# Fitting a minibinder to Arabidopsis DJ-1 homolog F

How can a small helical protein cover a surface that mixes nonpolar side chains with charges and hydrogen-bonding groups? Burying the former is generally favorable, while burying the latter is costly unless they find partners. This site on the PfpI endopeptidase domain of Arabidopsis thaliana DJ-1 protein homolog F poses that problem across its helices and neighboring strands.

Target sequence: TSLLFLIGDCVEDYSINVPFKAFQALGCKVDAVTPTKKRGEKCATIVHDLEDGRQLPTEKFGHNFYVTVAWDDVSVDDYDCIVVPGGRSPELLVMNPKAVELVRKFVEKGKFVAAIGMGNWLLAATGALKKKRCASSYGTKVAVKVAGGEIVESERCVTDDKLVTAASTSDLPAFLYALSTALG

Starting 94-residue minibinder: SKKQLKAVVDFFELLEQSDEYDEADKLFKKKKYDKGMDIAYKFKDKMGLKSKNLDNFLNLLAEDLRKQEEEGYDFDVMSIFREFKKVFKYLLNN

The two are predicted to dock like this:
Amino acid sequence: TSLLFLIGDCVEDYSINVPFKAFQALGCKVDAVTPTKKRGEKCATIVHDLEDGRQLPTEKFGHNFYVTVAWDDVSVDDYDCIVVPGGRSPELLVMNPKAVELVRKFVEKGKFVAAIGMGNWLLAATGALKKKRCASSYGTKVAVKVAGGEIVESERCVTDDKLVTAASTSDLPAFLYALSTALG
Amino acid sequence: SKKQLKAVVDFFELLEQSDEYDEADKLFKKKKYDKGMDIAYKFKDKMGLKSKNLDNFLNLLAEDLRKQEEEGYDFDVMSIFREFKKVFKYLLNN
Repeated sequence: TSLLFLIGDCVEDYSINVPFKAFQALGCKVDAVTPTKKRGEKCATIVHDLEDGRQLPTEKFGHNFYVTVAWDDVSVDDYDCIVVPGGRSPELLVMNPKAVELVRKFVEKGKFVAAIGMGNWLLAATGALKKKRCASSYGTKVAVKVAGGEIVESERCVTDDKLVTAASTSDLPAFLYALSTALG
Repeated sequence: SKKQLKAVVDFFELLEQSDEYDEADKLFKKKKYDKGMDIAYKFKDKMGLKSKNLDNFLNLLAEDLRKQEEEGYDFDVMSIFREFKKVFKYLLNN
């Protein structure tokens, strides 16, 4: 089983590190890529800090994460799933046509597509959520609805066919379970 | 396998209840990542926990921490352990 993480600067620390290393530890092939960096180059990460009673987090720098594959070496056929973590990187990635096209290619090829937190915003922008049942954080609800997604308010992690979405980093256990079940 | 996942969960749960937890945490907070990870490896051996998944996880974390020493960023290594425990425990129980 092979997973490709689509990341950029200011990707959310836990939403990239936890699933990336968990799947590696379980024996999966896992790569991370960004359009603007070479293999081995670093991405700064952020940690979202959600205070009690707030619906939107504050953020601080986390620890660096390193790209594992060059953009030009990526082939959709080499992976079973593309995963879009949260943080600020989806805001950067959505402005890069190569990133948007890569996600769309995974959809067109019938591959699994997954996102957590603000990663759902990138999926919304690509059209991947159209007519799909989704989880969503408070901050992504409008984008998901405008993109034609149906938010399942009672669920923090939703699988709809080959789409797996989770609301926030607190939902990482359910997210990884859903992915491992779907891909396994 | 469920057996491999159980060993990972047992490791984290036993470590959290141990003196080694506080020892490793103090070292991690001083950015002595290699020494902190040495405590984790020794604890695994002390408890007789044999799991390829656990070995893979500890090796991956140790490699990641070595990369961070040059950069000087602060982060809470034990929070990473807790998040991985949550994930592996969820996988084990479902």

All structures and outcomes here are computed predictions, and none comes from an experiment. Each mutant is made from and compared with the current lead, initially the starting design.

## Mutant 1: F57→L

Q: Binder F57, in helix 4, only grazes target A25. What does leucine do here?

A: It brings a large predicted gain, and this mutant becomes the current lead. L57 rests against A25, and binder L60 now reaches target K21. The smaller, still nonpolar side chain probably lets the helix settle more snugly than the rigid ring does.

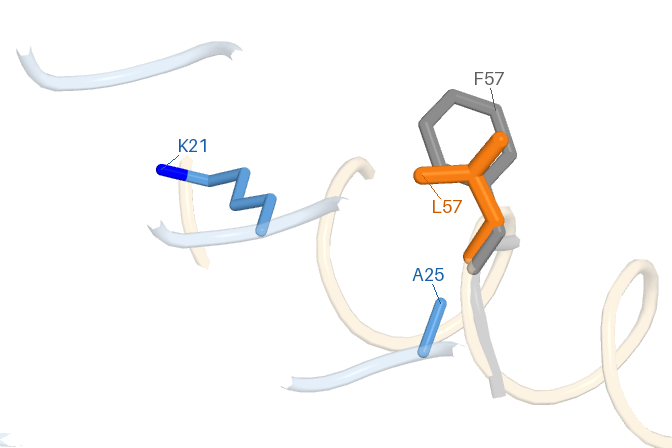
F57→L near target K21 and A25, with the old side chain gray, the new one orange and target residues blue. The close-ups each come from a single predicted structure, whose polar contacts are dashed; a bond that most other predictions lack is treated as absent in the text.

## Mutant 2: L5→W, D64→H, Y90→S

Q: Binder L5 (helix 1) skims target L26. Binder D64 (helix 4) forms a salt bridge with target K21 and a hydrogen bond to H63, while binder Y90 (helix 5) covers target P173, A174 and Y177. What if all three change?

A: Predicted affinity is far lower, so the lead stays. W5 meets L26, H64 keeps the hydrogen bond but loses the salt bridge, and S90 retains only P173. Binder N56 also lets go of target A25. Losing the charge pair is a plausible cause, but the mutations are not separated here.

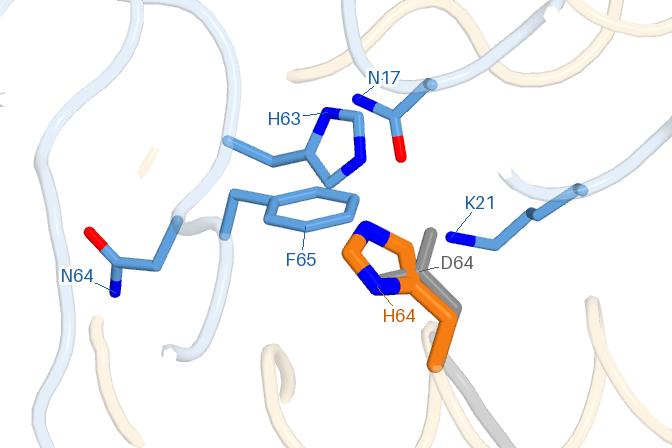
D64→H with target N17, K21, H63, N64 and F65.

## Mutant 3: S79→G

Q: Binder S79, in helix 5, brushes target Y14. Does removing its side chain matter?

A: The mutant ranks about the same and is not kept. G79 still brushes Y14. Elsewhere, binder L61 and D74 reach target K21 and K60, respectively, while binder E71 loses its salt bridge to target K42. The serine seems to contribute little.

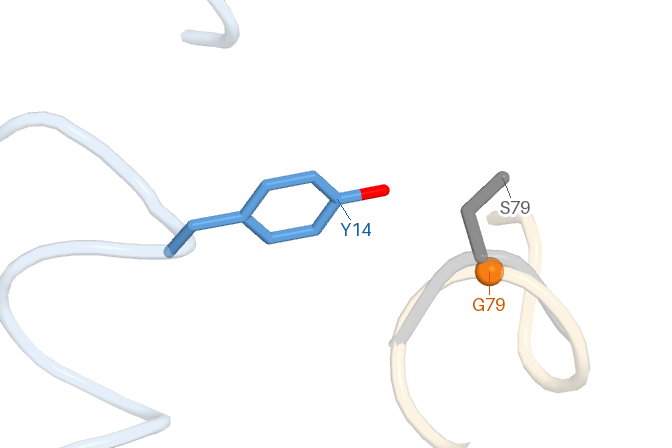
S79→G beside target Y14.

## Mutant 4: Q17→E

Q: Binder Q17, in helix 1, has no lasting contact with the target. What does a negative charge here do?

A: Predicted affinity is essentially unchanged, and the lead stands. E17 finds no partner either, which likely explains the result. Binder E71 gains a hydrogen bond to target Y66 and binder I80 leaves target Y14, with no evident link to the mutation.

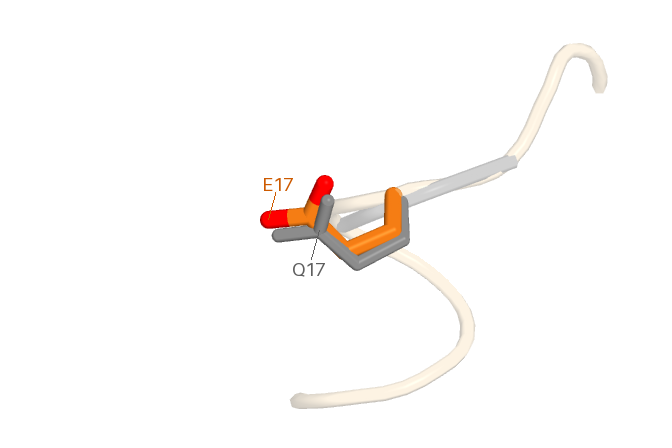
Q17→E, with no target residue near enough to draw.

## Mutant 5: E71→D

Q: Binder E71, in helix 4, forms a salt bridge with target K42. What follows from shortening it while keeping the charge?

A: The ranking hardly moves, and E71 stays. D71 makes no persistent target contact, and binder Q68 no longer nestles against target N64. Aspartate appears too short for the bridge, which may be worth little because water competes for both charges.

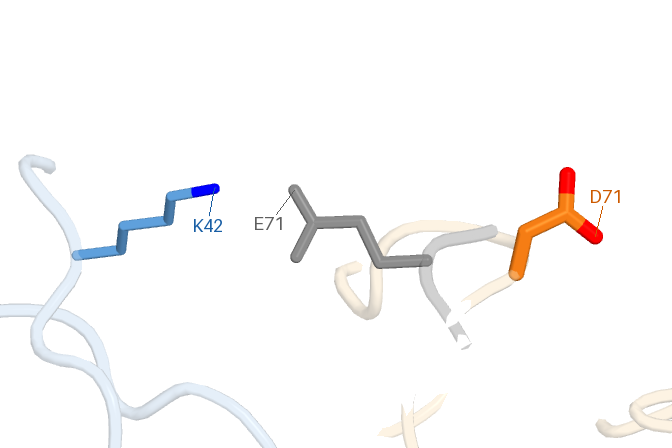
E71→D with target K42.

## Mutant 6: Y73→V

Q: Binder Y73, in the loop between helices 4 and 5, leans on target F61. How does valine compare?

A: This mutant ranks better and becomes the current lead. V73 lies against target H63 instead. Binder E71 adds a hydrogen bond to target Y66, and binder I80 reaches target N17. A compact side chain may let the loop sit more comfortably along the target's strands.

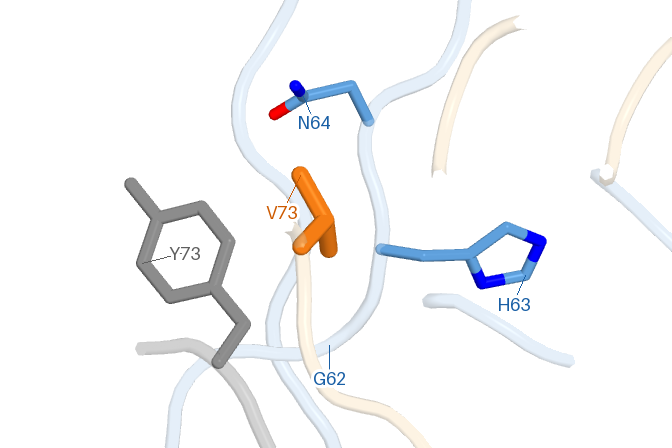
Y73→V near target G62, H63 and N64, with the old binder laid onto the new pose.

## Mutant 7: V87→R

Q: Binder V87, in helix 5, sits among target V18, L172, P173 and L176. What happens with arginine?

A: The predicted loss is large, and V87 is retained. R87 touches the same residues and hydrogen-bonds to the backbone of target T169, but binder L60 loses target A25 and binder F84 loses target A22. The long side chain probably disturbs the fit around this nonpolar pocket, and burying a charge would add to the cost.

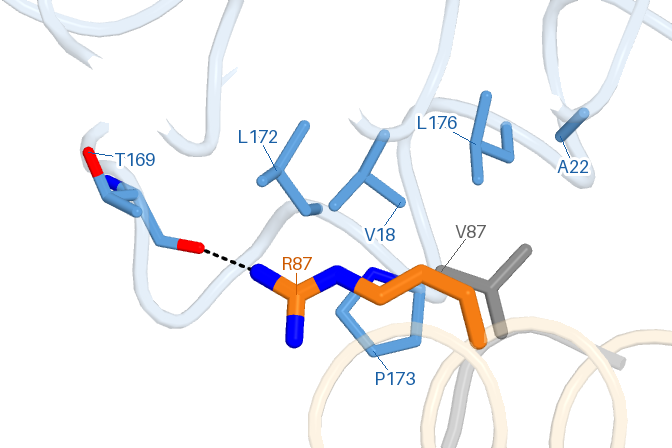
V87→R among target V18, A22, T169, L172, P173 and L176.

## Mutant 8: E83→V

Q: Binder E83, in helix 5, lies against target Y14. What is the effect of a short, nonpolar replacement?

A: It is expected to hurt slightly and is not adopted. V83 touches target Y14 and V18, but binder S79 loses a hydrogen bond to Y14, and binder I80 and F84 lose target N17 and A22, respectively. These losses, or valine's modest helix propensity, may outweigh the added contact.

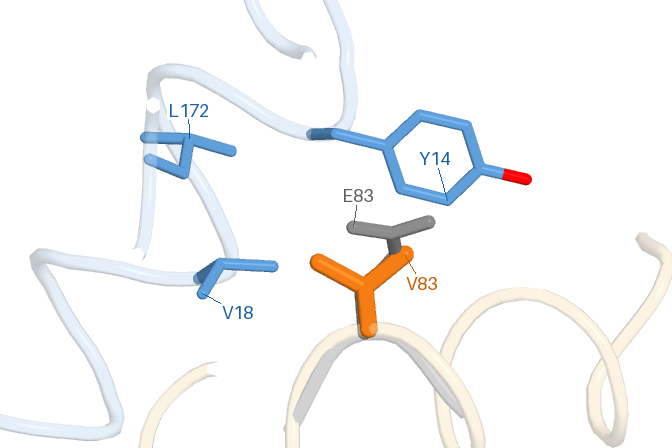
E83→V with target Y14, V18 and L172.

## Mutant 9: V87→L

Q: Binder V87 occupies the pocket lined by target V18, L172, P173 and L176. How does leucine, also nonpolar but one carbon larger, fare?

A: Predicted affinity is lower, so valine stays. L87 keeps L176 and reaches target A22, but gives up V18, L172 and P173. Together with the arginine result, this suggests that the pocket selects for size and shape, and nonpolar character alone is not enough.

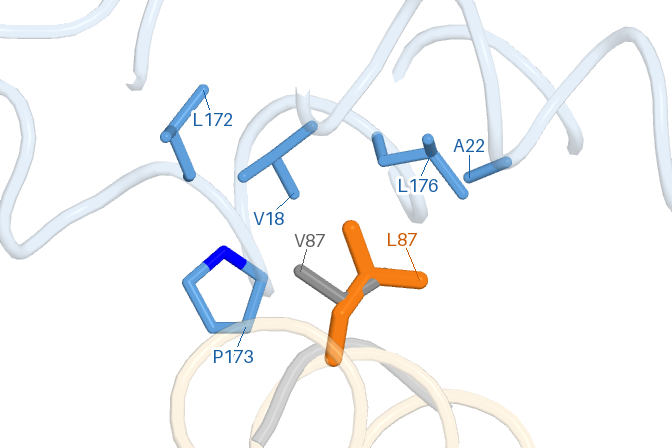
V87→L among target V18, A22, L172, P173 and L176.

## Mutant 10: E71→V

Q: In the current lead, binder E71 pairs with target K42 and hydrogen-bonds to target N64 and Y66. What if valine replaces it?

A: There is no appreciable predicted change, and the lead is kept. V71 only skims N64 and Y66, without the salt bridge or hydrogen bonds. As with aspartate, the inference is that these polar contacts bring little net benefit.

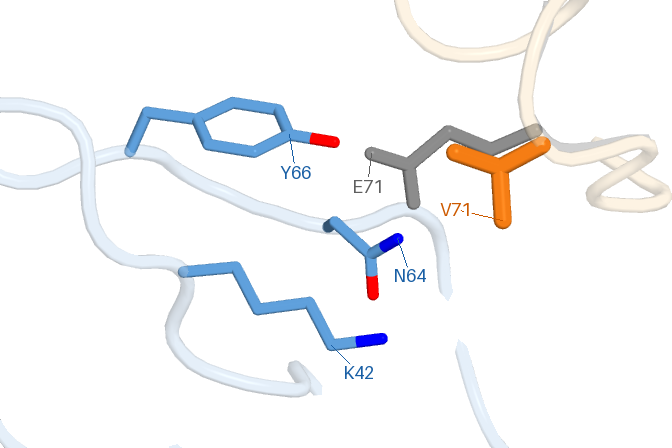
E71→V with target K42, N64 and Y66.

## Mutant 11: Q68→D, F75→Y, Y90→V

Q: Binder Q68 (helix 4) and F75 (loop) both touch target H63, and Q68 hydrogen-bonds to the backbone of target N64. Binder Y90 covers target P173, A174 and Y177. How does the combination rank?

A: It ranks slightly worse and is set aside. D68 hydrogen-bonds to H63 instead of N64, Y75 adds a hydrogen bond to target D13, and V90 loses A174. Binder D64 loses its bond to H63, while binder L57 and L60 leave target A25. A shift of helix 4 may offset the new bonds, though no single mutation can be blamed.

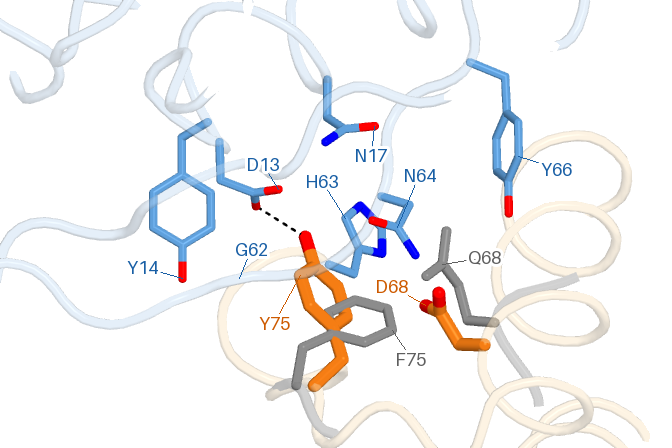
F75→Y and Q68→D with target residues including D13, G62, H63 and N64.

## Mutant 12: F75→V, S79→G, I80→M

Q: Binder F75 touches target H63, and binder S79 now hydrogen-bonds to target Y14. Binder I80, in helix 5, meets target Y14, N17 and V18. What comes of changing them together?

A: Predicted affinity stays about level, and the lead remains. V75 holds on to H63, G79 loses the hydrogen bond, and M80 lies against N17 and H63. Binder V87 loses target V18. This region seems tolerant, although opposing effects could be cancelling.

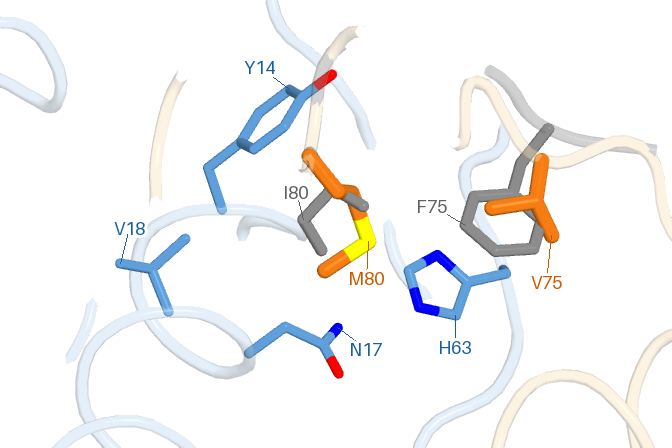
I80→M and F75→V with target Y14, N17, V18 and H63.

## Mutant 13: Y90→N

Q: Binder Y90 spreads over target P173, A174 and Y177. What does a small amide do in place of the ring?

A: The mutation is predicted to be neutral and is not carried forward. N90 touches P173 and hydrogen-bonds to its backbone, while binder N94 loses its backbone hydrogen bond to target Y177. The new bond may compensate, or the ring may simply matter little.

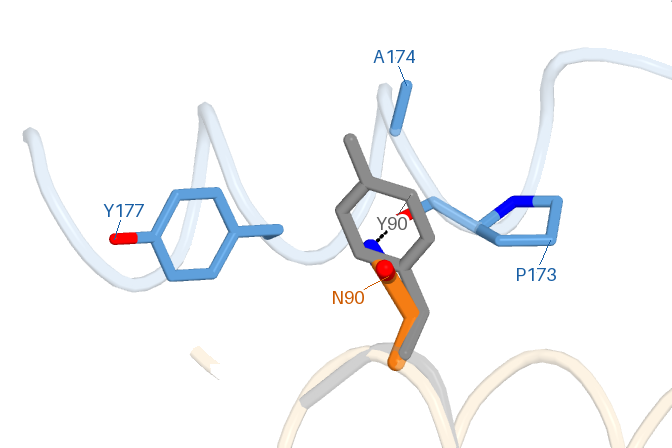
Y90→N with target P173, A174 and Y177.

## Mutant 14: F84→Q, F88→I, Y90→M

Q: Along helix 5, binder F84 contacts target V18, K21 and A22, binder F88 contacts target A22 and L26, and binder Y90 contacts target P173, A174 and Y177. What if all three rings are replaced?

A: The result is a predicted loss, leaving the lead in place. Q84 keeps only V18, hydrogen-bonding to its backbone, I88 scarcely reaches A22, and M90 retains P173 and Y177. Since position 90 can do without its ring, reduced nonpolar coverage at 84 or 88 is the likelier cause, but neither is tested alone.

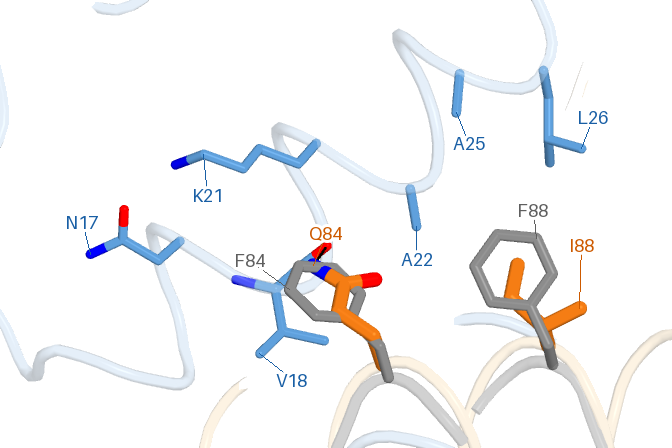
F84→Q and F88→I with target N17, V18, K21, A22, A25 and L26.

## Mutant 15: N53→I, L61→E, F75→V

Q: In helix 4, binder N53 grazes target A25 and L26, and binder L61 leans on target K21. Binder F75 touches target H63. How do these mutations fare together?

A: They give a slight predicted gain, and this mutant becomes the current lead. I53 settles against A25 and L26, E61 forms a salt bridge with K21, and V75 keeps H63, although binder D64 loses its hydrogen bond there. The nonpolar contact and the new charge pair could each help, but their shares are unknown.

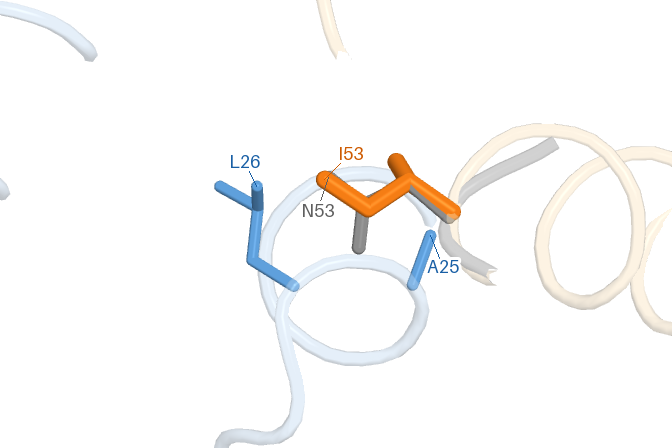
N53→I beside target A25 and L26.

## What this target wants

The best design overall carries N53→I, F57→L, L61→E, Y73→V and F75→V. It ranks far better than the start, and its interface is predicted with confidence.

Final sequence: SKKQLKAVVDFFELLEQSDEYDEADKLFKKKKYDKGMDIAYKFKDKMGLKSKILDNLLNLEAEDLRKQEEEGVDVDVMSIFREFKKVFKYLLNN

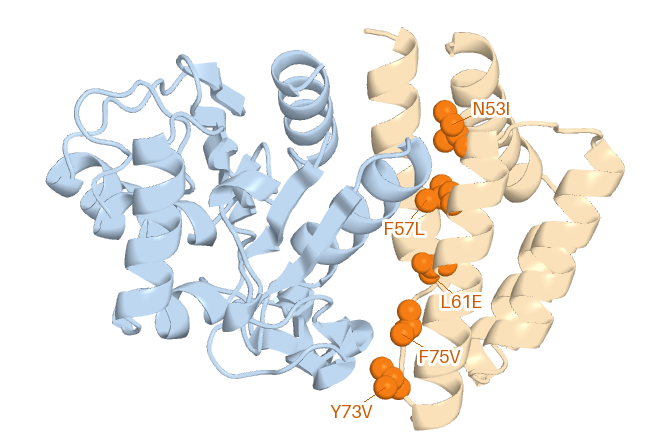
The whole final complex, with the target pale blue, the binder pale orange and side chains that differ from the start as orange spheres.

On binder helix 4, the predictions favor aliphatic side chains facing target A25, above all leucine over phenylalanine at 57, flanked by I53 and L60. Acidic residues at binder 61 and 64 complement target K21, though the evidence for these and for I53 comes only from combined mutations. In the loop near target H63, valine is favored over tyrosine at 73 and appears sufficient at 75.

On binder helix 5, the predictions favor compact valine at 87 and probably the phenylalanines at 84 and 88, which cover the nonpolar stretch from target V18 to L26. Glutamate has a slight edge over valine at 83. Binder positions 17, 71, 79 and 90 tolerate the single mutations tried.

The predictions argue against a longer or charged side chain at binder 87 and bulky rings at 57 or 73. Less certainly, they also argue against giving up the acid at 64 or removing the rings at 84 and 88 together.